Engineer: The target is a TetR family transcriptional regulator from Microbacterium, possibly just one domain: MASSSDALNAHTESRARIAAYLERPREATSGCRIGRLTADPFVAADEELSASVARYFLDLIGLVADVFEEQGLDGGVARDRATAAVAVIQGGYVLSRATGDEEMMRAAVRGFLGLVDAPQRPEGDS

The starting design is a 66-residue minibinder: MSPSEVVSRAKMKLKMRLLRLIRAATSSIADDPEDLADELEEQMEFSEEVQEMEAEVEEEERRAAR

A model of the two together, with the target as the first chain:
Amino acid sequence: MASSSDALNAHTESRARIAAYLERPREATSGCRIGRLTADPFVAADEELSASVARYFLDLIGLVADVFEEQGLDGGVARDRATAAVAVIQGGYVLSRATGDEEMMRAAVRGFLGLVDAPQRPEGDS
Amino acid sequence: MSPSEVVSRAKMKLKMRLLRLIRAATSSIADDPEDLADELEEQMEFSEEVQEMEAEVEEEERRAAR
């Protein structure tokens, strides 16, 4: 029988994998190679290129969502959270490139992890 | 080769190179989940190559518009 300790360990392992992905050192001021293609006019005008960029992001989101599902989240919630995680990385690239400051990426990741780790805000108990 | 054919060929070369690079990135995701997109976060070679090829397309477009 799984114990309360086993359930906590499973959540901790999944959280550690998410953190490892998000906190991985990146050349953030250079921007994301694939993310930059979403705004490239040549790519945007070509259906096959656009579809390839979309495939990249959908596959990435799916992989991150799998890790969140290991945490026990329902599939829809896991996918939404994975989408947010990938968006945070892309936003970190945009801000880091625009400012020339890689701290933008680290701050975005810290902010996201802080929200994910926060206890659910108490609603009125009745 | 006509100027329009030169432009078309340059665009096809750019497209094929971009497809190859994007698909390599996508395959990297499947091969190493903890190393997500890491191979493509290096900007120098990818950006320079794409910028050079786009400049070639633009140059050929200017020549074709004479």
């Amino acid at each position: 029988m799984a114990s309360s300790s086993d359930a906590l360990n499973a959540h901790t392992e999944s959280r550690a994998r998410i953190a490892a992905y998000l906190e991985r050192p990146r050349e953030a001021t250079s921007g994301c190679r694939i993310g930059r293609l979403t705004a490239d006019p040549f790519v945007a005008a070509d259906e096959e290129l656009s579809a390839s960029v979309a495939r990249y992001f959908l596959d990435l989101i799916g992989l991150v969502a799998d890790v969140f599902e290991e945490q026990g989240l329902d599939g829809g919630v896991a996918r939404d959270r994975a989408t947010a995680a990938v968006a945070v990385i892309q936003g970190g690239y945009v801000l880091s490139r625009a400012t020339g400051d890689e701290e933008m990426m680290r701050a975005a990741v810290r902010g996201f992890l802080g929200l994910v780790d926060a206890p659910q805000r108490p609603e009125g108990d009745s | 080769m006509s100027p329009s054919e030169v432009v078309s060929r340059a665009k096809m070369k750019l497209k094929m190179r971009l497809l190859r690079l994007i698909r390599a990135a996508t395959s990297s995701i499947a091969d190493d989940p903890e190393d997500l997109a890491d191979e493509l976060e290096e900007q120098m070679e990818f950006s320079e190559e794409v910028q050079e090829m786009e400049a070639e397309v633009e140059e050929e477009e200017r020549r074709a518009a004479r």

Where does it sit?

Analyst: Its first helix lies along the target's Phe42, Leu37, Leu49 and Tyr56, beside acidic Asp46, Glu48 and Asp59. A loop follows, then a second helix that passes the target's Arg33 and Arg36. Every structure here, and every gain, loss or tie, is computed rather than measured. Each variant is compared with the reference, the best design so far.

Engineer: Take Leu19Gln with Gln43Tyr. In the first helix, Leu19 rests on the target's Glu48 and Leu49; in the second, Gln43 meets its Arg33.

Analyst: Predicted affinity is lower. Gln19 hydrogen-bonds to target Glu48 and Tyr43 to target Asp40, but the pose shifts, and binder Leu18 and Ile22 lose some hydrophobic packing. The polar gains probably fail to repay that. The start remains the reference.

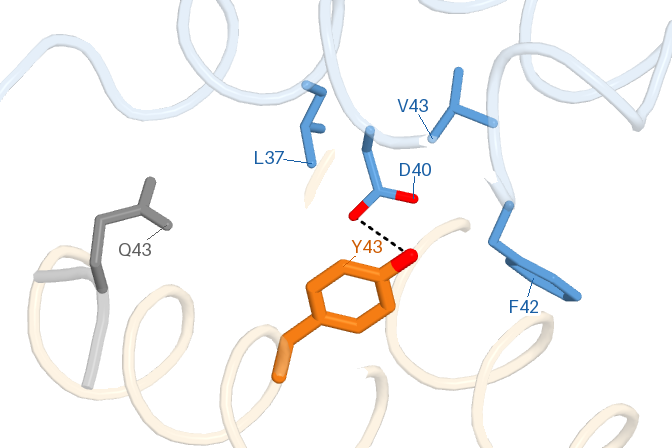
Gln43Tyr near target Leu37 and Asp40, with the old binder laid onto the new pose, the old side chain gray, the new one orange and target residues blue. Dashes in these pictures mark polar contacts in a single prediction; the text goes by what most predictions agree on, which may be fewer bonds.

Engineer: What about Leu18Tyr with Gln43Ala? First-helix Leu18 sits against the target's Leu37, Phe42 and Leu49.

Analyst: This variant is predicted to bind far better and becomes the reference. Tyr18 keeps those neighbors, adds target Val43 and hydrogen-bonds to target Asp40. Ala43 makes no lasting contact, while the pose moves and binder Glu41 forms a salt bridge with target Arg33. A ring with a hydroxyl plausibly suits this hydrophobic patch with an acidic edge, though either substitution could contribute.

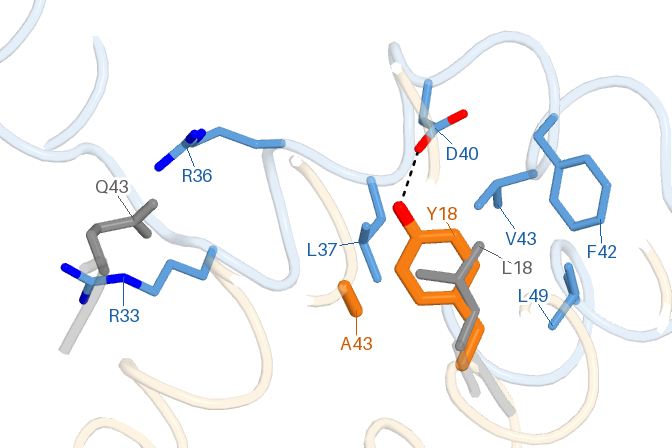
Leu18Tyr and Gln43Ala with target Arg33, Leu37, Asp40, Phe42, Val43 and Leu49.

Engineer: And Lys15Glu with Glu41Ala? Lys15, in the first helix, forms salt bridges with target Asp46 and Glu48; Glu41, in the second, with target Arg33 and Arg36.

Analyst: The predicted effect is negative. Glu15 puts an acid beside acids, and Ala41 loses steady contact. Both remove charge pairing, so either could be responsible.

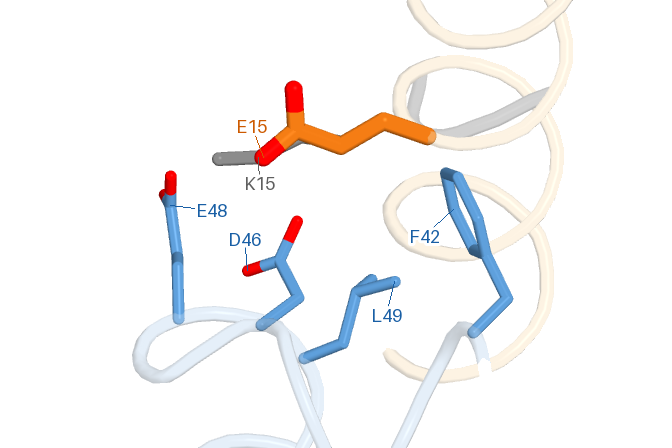
Lys15Glu with target Phe42, Asp46, Glu48 and Leu49.

Engineer: Suppose Lys15Arg comes with Asp31Asn, in the loop, where Asp31 only grazes target Arg24.

Analyst: The pair is predicted to be harmless, and the reference stands. Arg15 retains lysine's salt bridges and packing, suggesting that either positive side chain serves. Asn31 has no steady contact, but there is little to lose in this pose.

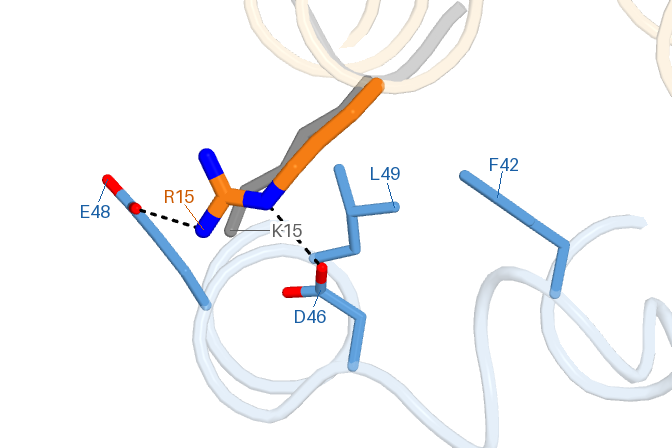
Lys15Arg with target Phe42, Asp46, Glu48 and Leu49.

Engineer: How do Ile22Thr and Ala30Met fare? First-helix Ile22 nestles against target Leu37, Ser52 and Val53; loop Ala30 has no regular partner.

Analyst: Predicted affinity is about the same, so neither is kept. Thr22 trades packing for a hydrogen bond to target Ser52, and Met30 brushes target Arg24. Threonine, compact and branched like isoleucine, probably fits the same space.

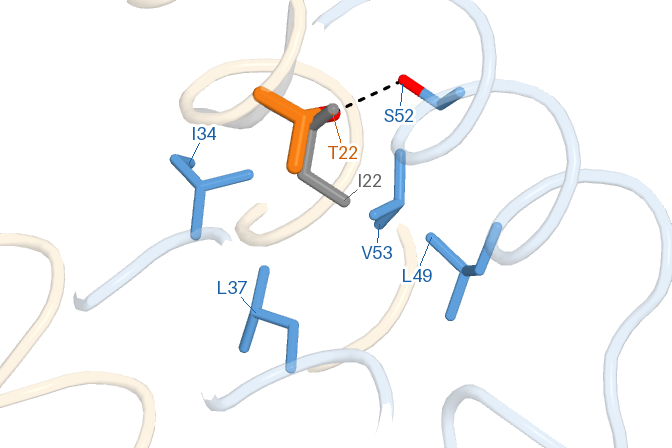
Ile22Thr with target Leu37, Ser52 and Val53.

Engineer: Then Ile22His, with Lys11Met? Lys11, early in the first helix, leans on target Phe42.

Analyst: This is predicted to be very harmful. No reliable pose emerges, so there are no new contacts to read. Histidine's ring may crowd the space at 22, but Met11 cannot be excused.

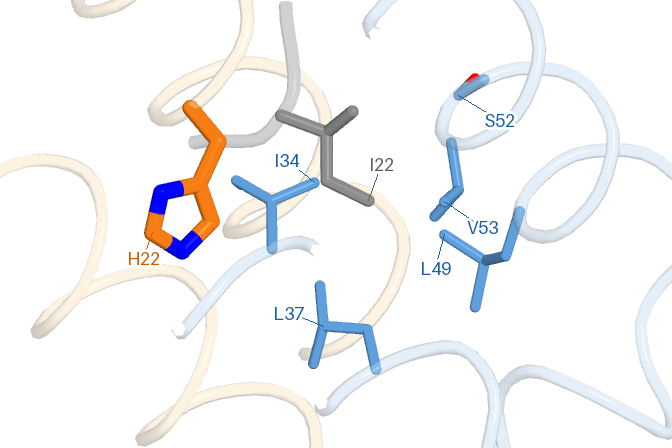
Ile22His laid onto the earlier pose, near target Leu37, Ser52 and Val53.

Engineer: Consider Leu14Asn and Asp32Ser. First-helix Leu14 touches target Phe42, and loop Asp32 lies against target Arg24.

Analyst: The variant is predicted to bind worse. Asn14 still meets the phenylalanine, while Ser32 hardly reaches the arginine. An amide is probably a poorer partner for an aromatic ring, and losing an acid near arginine may also cost something.

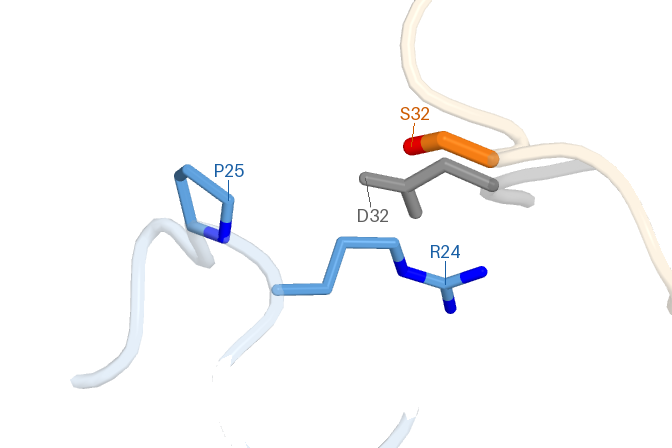
Asp32Ser with target Arg24 and Pro25.

Engineer: What of Ile22Lys, at the target's Leu37 and Val53 again, with Glu34Asp? Second-helix Glu34 has no steady contact.

Analyst: Predicted affinity is far lower, and the binder's placement is uncertain. A long, charged side chain among hydrophobic neighbors is the likelier culprit, though the substitutions are not separated.

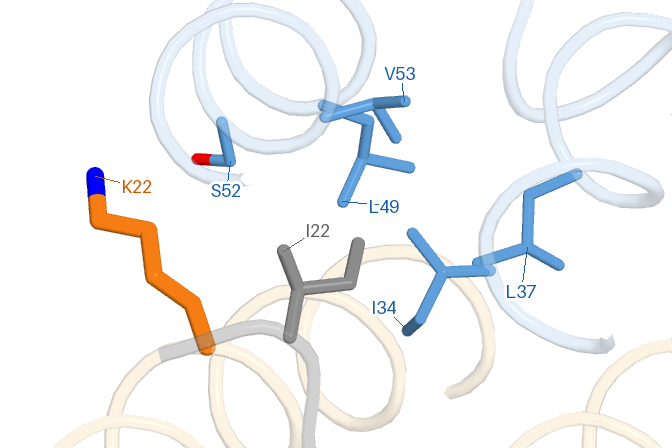
Ile22Lys laid onto the earlier pose, near target Leu37, Ser52 and Val53.

Engineer: And Ala25Phe with Pro33Ala? Ala25, late in the first helix, sits against target Ile34 and Tyr56; loop Pro33 makes no consistent contact.

Analyst: The predicted effect is strongly negative. Phe25 keeps those partners and adds target Arg33, which Ala33 also skims, while binder Glu41 stops packing against that arginine. The contacts alone don't explain so large a drop. The ring may be too bulky, or the loop may need proline's stiffness.

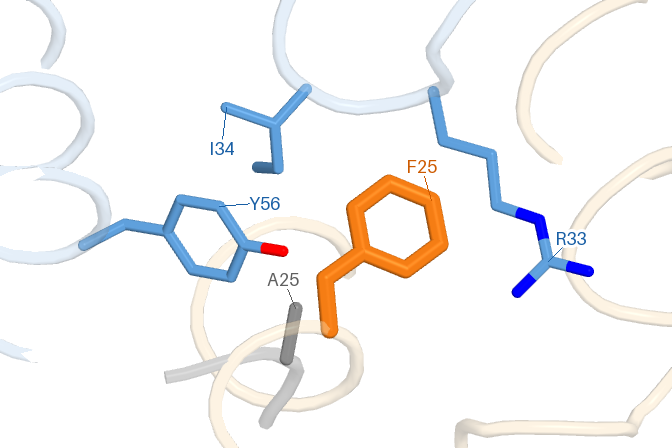
Ala25Phe with target Arg33, Ile34 and Tyr56.

Engineer: How about Thr26Arg and Gln51Val? Thr26 ends the first helix against target Tyr56 and Asp59; second-helix Gln51 touches target Pro41.

Analyst: The pair is predicted to be helpful and gives a new reference. Arg26 lies along target Tyr56 and Arg55 and forms a salt bridge with target Asp59, which plausibly outweighs the neighboring positive charge. Val51 makes only glancing contact. In the binder's loop, Asp31 gains a hydrogen bond to target Tyr93 and Asp32 settles against target Cys32, so the benefit may be spread out.

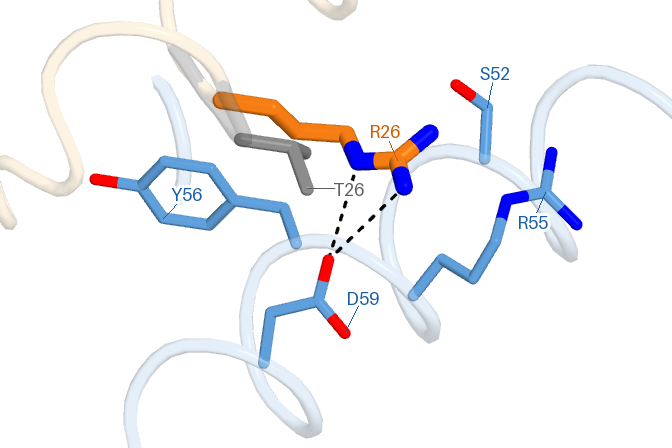
Thr26Arg with target Arg55, Tyr56 and Asp59.

Engineer: What does Asp31Asn do here, with Met44Glu? Asp31 now hydrogen-bonds to the target's Tyr21, Tyr56 and Tyr93 and pairs with its Arg24 and Arg26. Second-helix Met44 covers target Arg33, Arg36 and Leu37.

Analyst: This variant is predicted to bind much worse. Asn31 only brushes target Arg24, and neighboring loop contacts go too. Glu44 forms a salt bridge with target Arg36 but gives up methionine's packing. The charge at 31, dispensable earlier, probably matters once the loop is engaged.

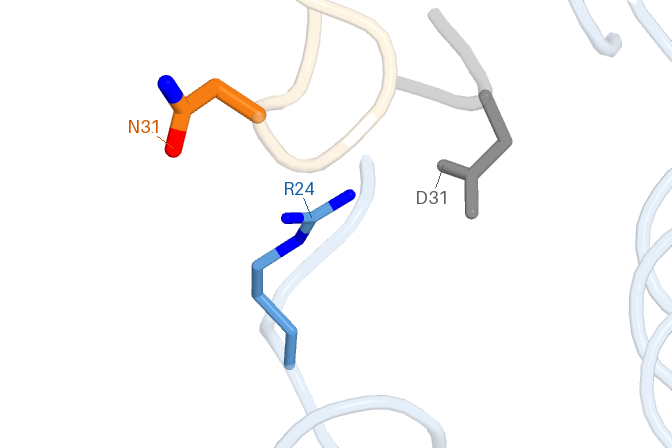
Asp31Asn beside target Arg24, with the old binder laid onto the new pose.

Engineer: And Asp31Asn with Ala37Leu instead? Second-helix Ala37 touches target Arg33.

Analyst: Predicted affinity is lower, though less severely. Leu37 of the binder keeps that contact, while Asn31 again loses the aspartate's network. The repeated loss points to position 31, and the steeper drop before hints that Met44 also contributes.

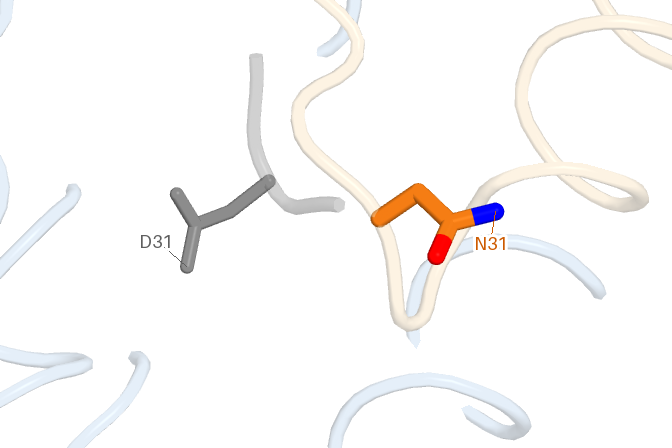
Asp31Asn, with the old binder laid onto the new pose and no target residue near enough to draw.

Engineer: Take Lys11Ile and Val50Phe. From opposite helices, both original residues rest on target Phe42.

Analyst: Together they are predicted to be very harmful. Ile11 still meets that ring, but Phe50 scarcely does. Binder Tyr18 loses its packing on target Asp40, and binder Asp31 its bond to target Tyr93. Extra bulk or branching may disturb how the helices sit; greater hydrophobicity is no guarantee of fit.

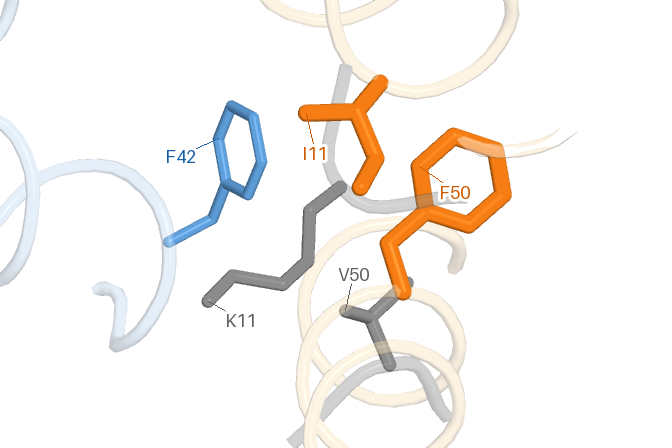
Lys11Ile and Val50Phe with target Phe42.

Engineer: What about Ile22Tyr with Leu40Glu? Ile22 still touches target Leu37, Ser52 and Val53, and second-helix Leu40 packs against target Arg33 and Ile34.

Analyst: The predicted effect is strongly negative, with no trustworthy pose. Tyrosine may be too large, consistent with the histidine and lysine variants, but Glu40 also replaces a hydrophobic contact with a charge.

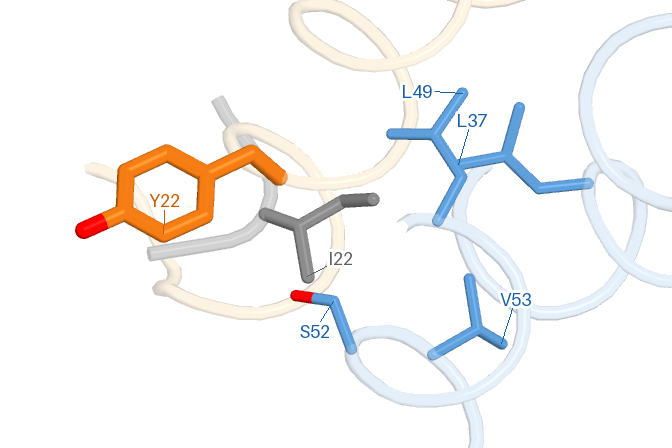
Ile22Tyr laid onto the earlier pose, near target Leu37, Ser52 and Val53.

Engineer: And Ala30His with Asp32Leu, in the loop? Ala30's backbone hydrogen-bonds to target Tyr56. Asp32 touches target Cys32 and Tyr93 and holds target Arg33 through a salt bridge and a bond to its backbone.

Analyst: Predicted affinity is much lower. The pose shifts, His30 bonds through its backbone to target Arg24 instead, and Leu32 finds no stable partner. Binder Asp31 loses hydrogen bonds too. Leucine cannot supply aspartate's polar interactions, which likely unsettles the loop, though histidine may share the blame.

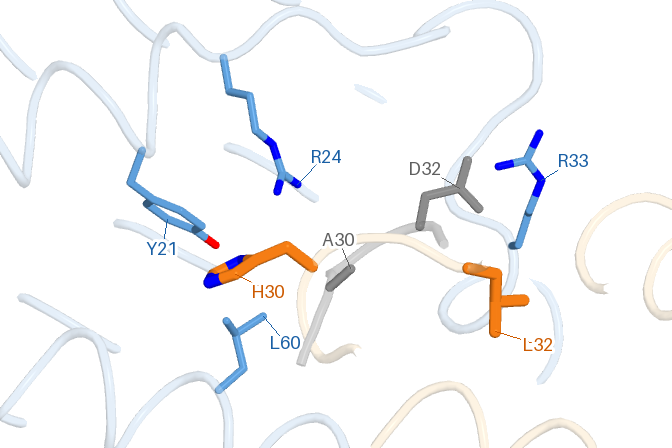
Ala30His and Asp32Leu near target Tyr21, Arg24 and Arg33, with the old binder laid onto the new pose.

Engineer: How do Ile29Gly and Glu34Gln compare? Loop Ile29 touches target Leu63, and Glu34 now lies against target Glu27.

Analyst: This variant is predicted to bind better and becomes the reference. Gly29 only skims target Leu60 and Leu63, while Gln34 stays against target Glu27 without the like charge. Relief of repulsion is a plausible reason, and glycine may also let the loop turn more easily.

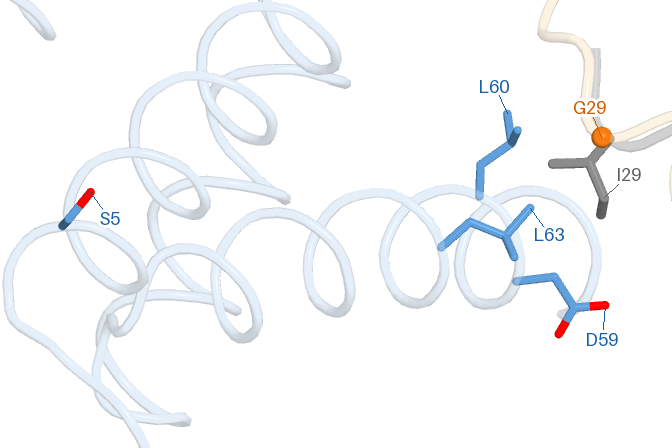
Ile29Gly with target Asp59, Leu60 and Leu63.

Engineer: Which design is best overall?

Analyst: That one, carrying Leu18Tyr, Gln43Ala, Thr26Arg, Gln51Val, Ile29Gly and Glu34Gln. It is predicted to bind far better than the start, with a confidently modelled interface. Its sequence is: MSPSEVVSRAKMKLKMRYLRLIRAARSSGADDPQDLADELEEAMEFSEEVVEMEAEVEEEERRAAR

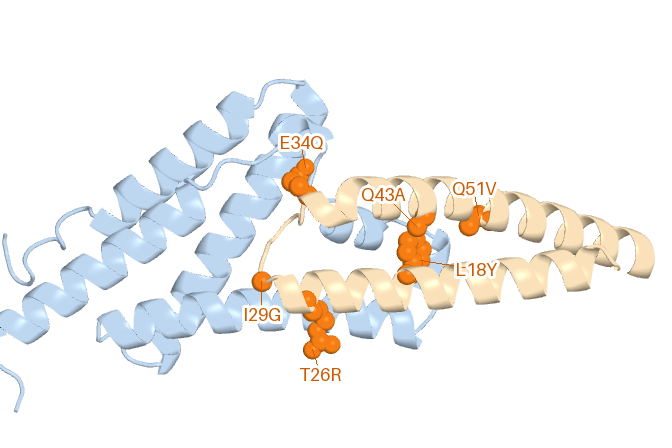
The final complex, with the target pale blue, the binder pale orange and side chains that differ from the start as orange spheres.

Engineer: So what does this target want from a binder?

Analyst: The predictions favor a hydrophobic first-helix face with matched charges at its edges, although paired substitutions leave individual credit uncertain. That means binder Tyr18 reaching the target's Phe42 and Asp40, leucines at binder positions 14 and 19, a compact isoleucine or threonine at 22, and small Ala25. Lysine or arginine at 15 suits target Asp46 and Glu48, and arginine at 26 suits target Asp59.

In the engaged loop, they favor binder Asp31 and Asp32 facing the target's arginines and tyrosines, with Gly29 nearby. In the second helix, they favor neutral Gln34 beside target Glu27, Glu41 paired with target Arg33 and Arg36, and packing from binder Leu40, Met44 and Val50.

They argue against rings or long charged side chains at binder position 22, added bulk at 25 or 50, an acid at 15, and removing the loop's acids once they have partners.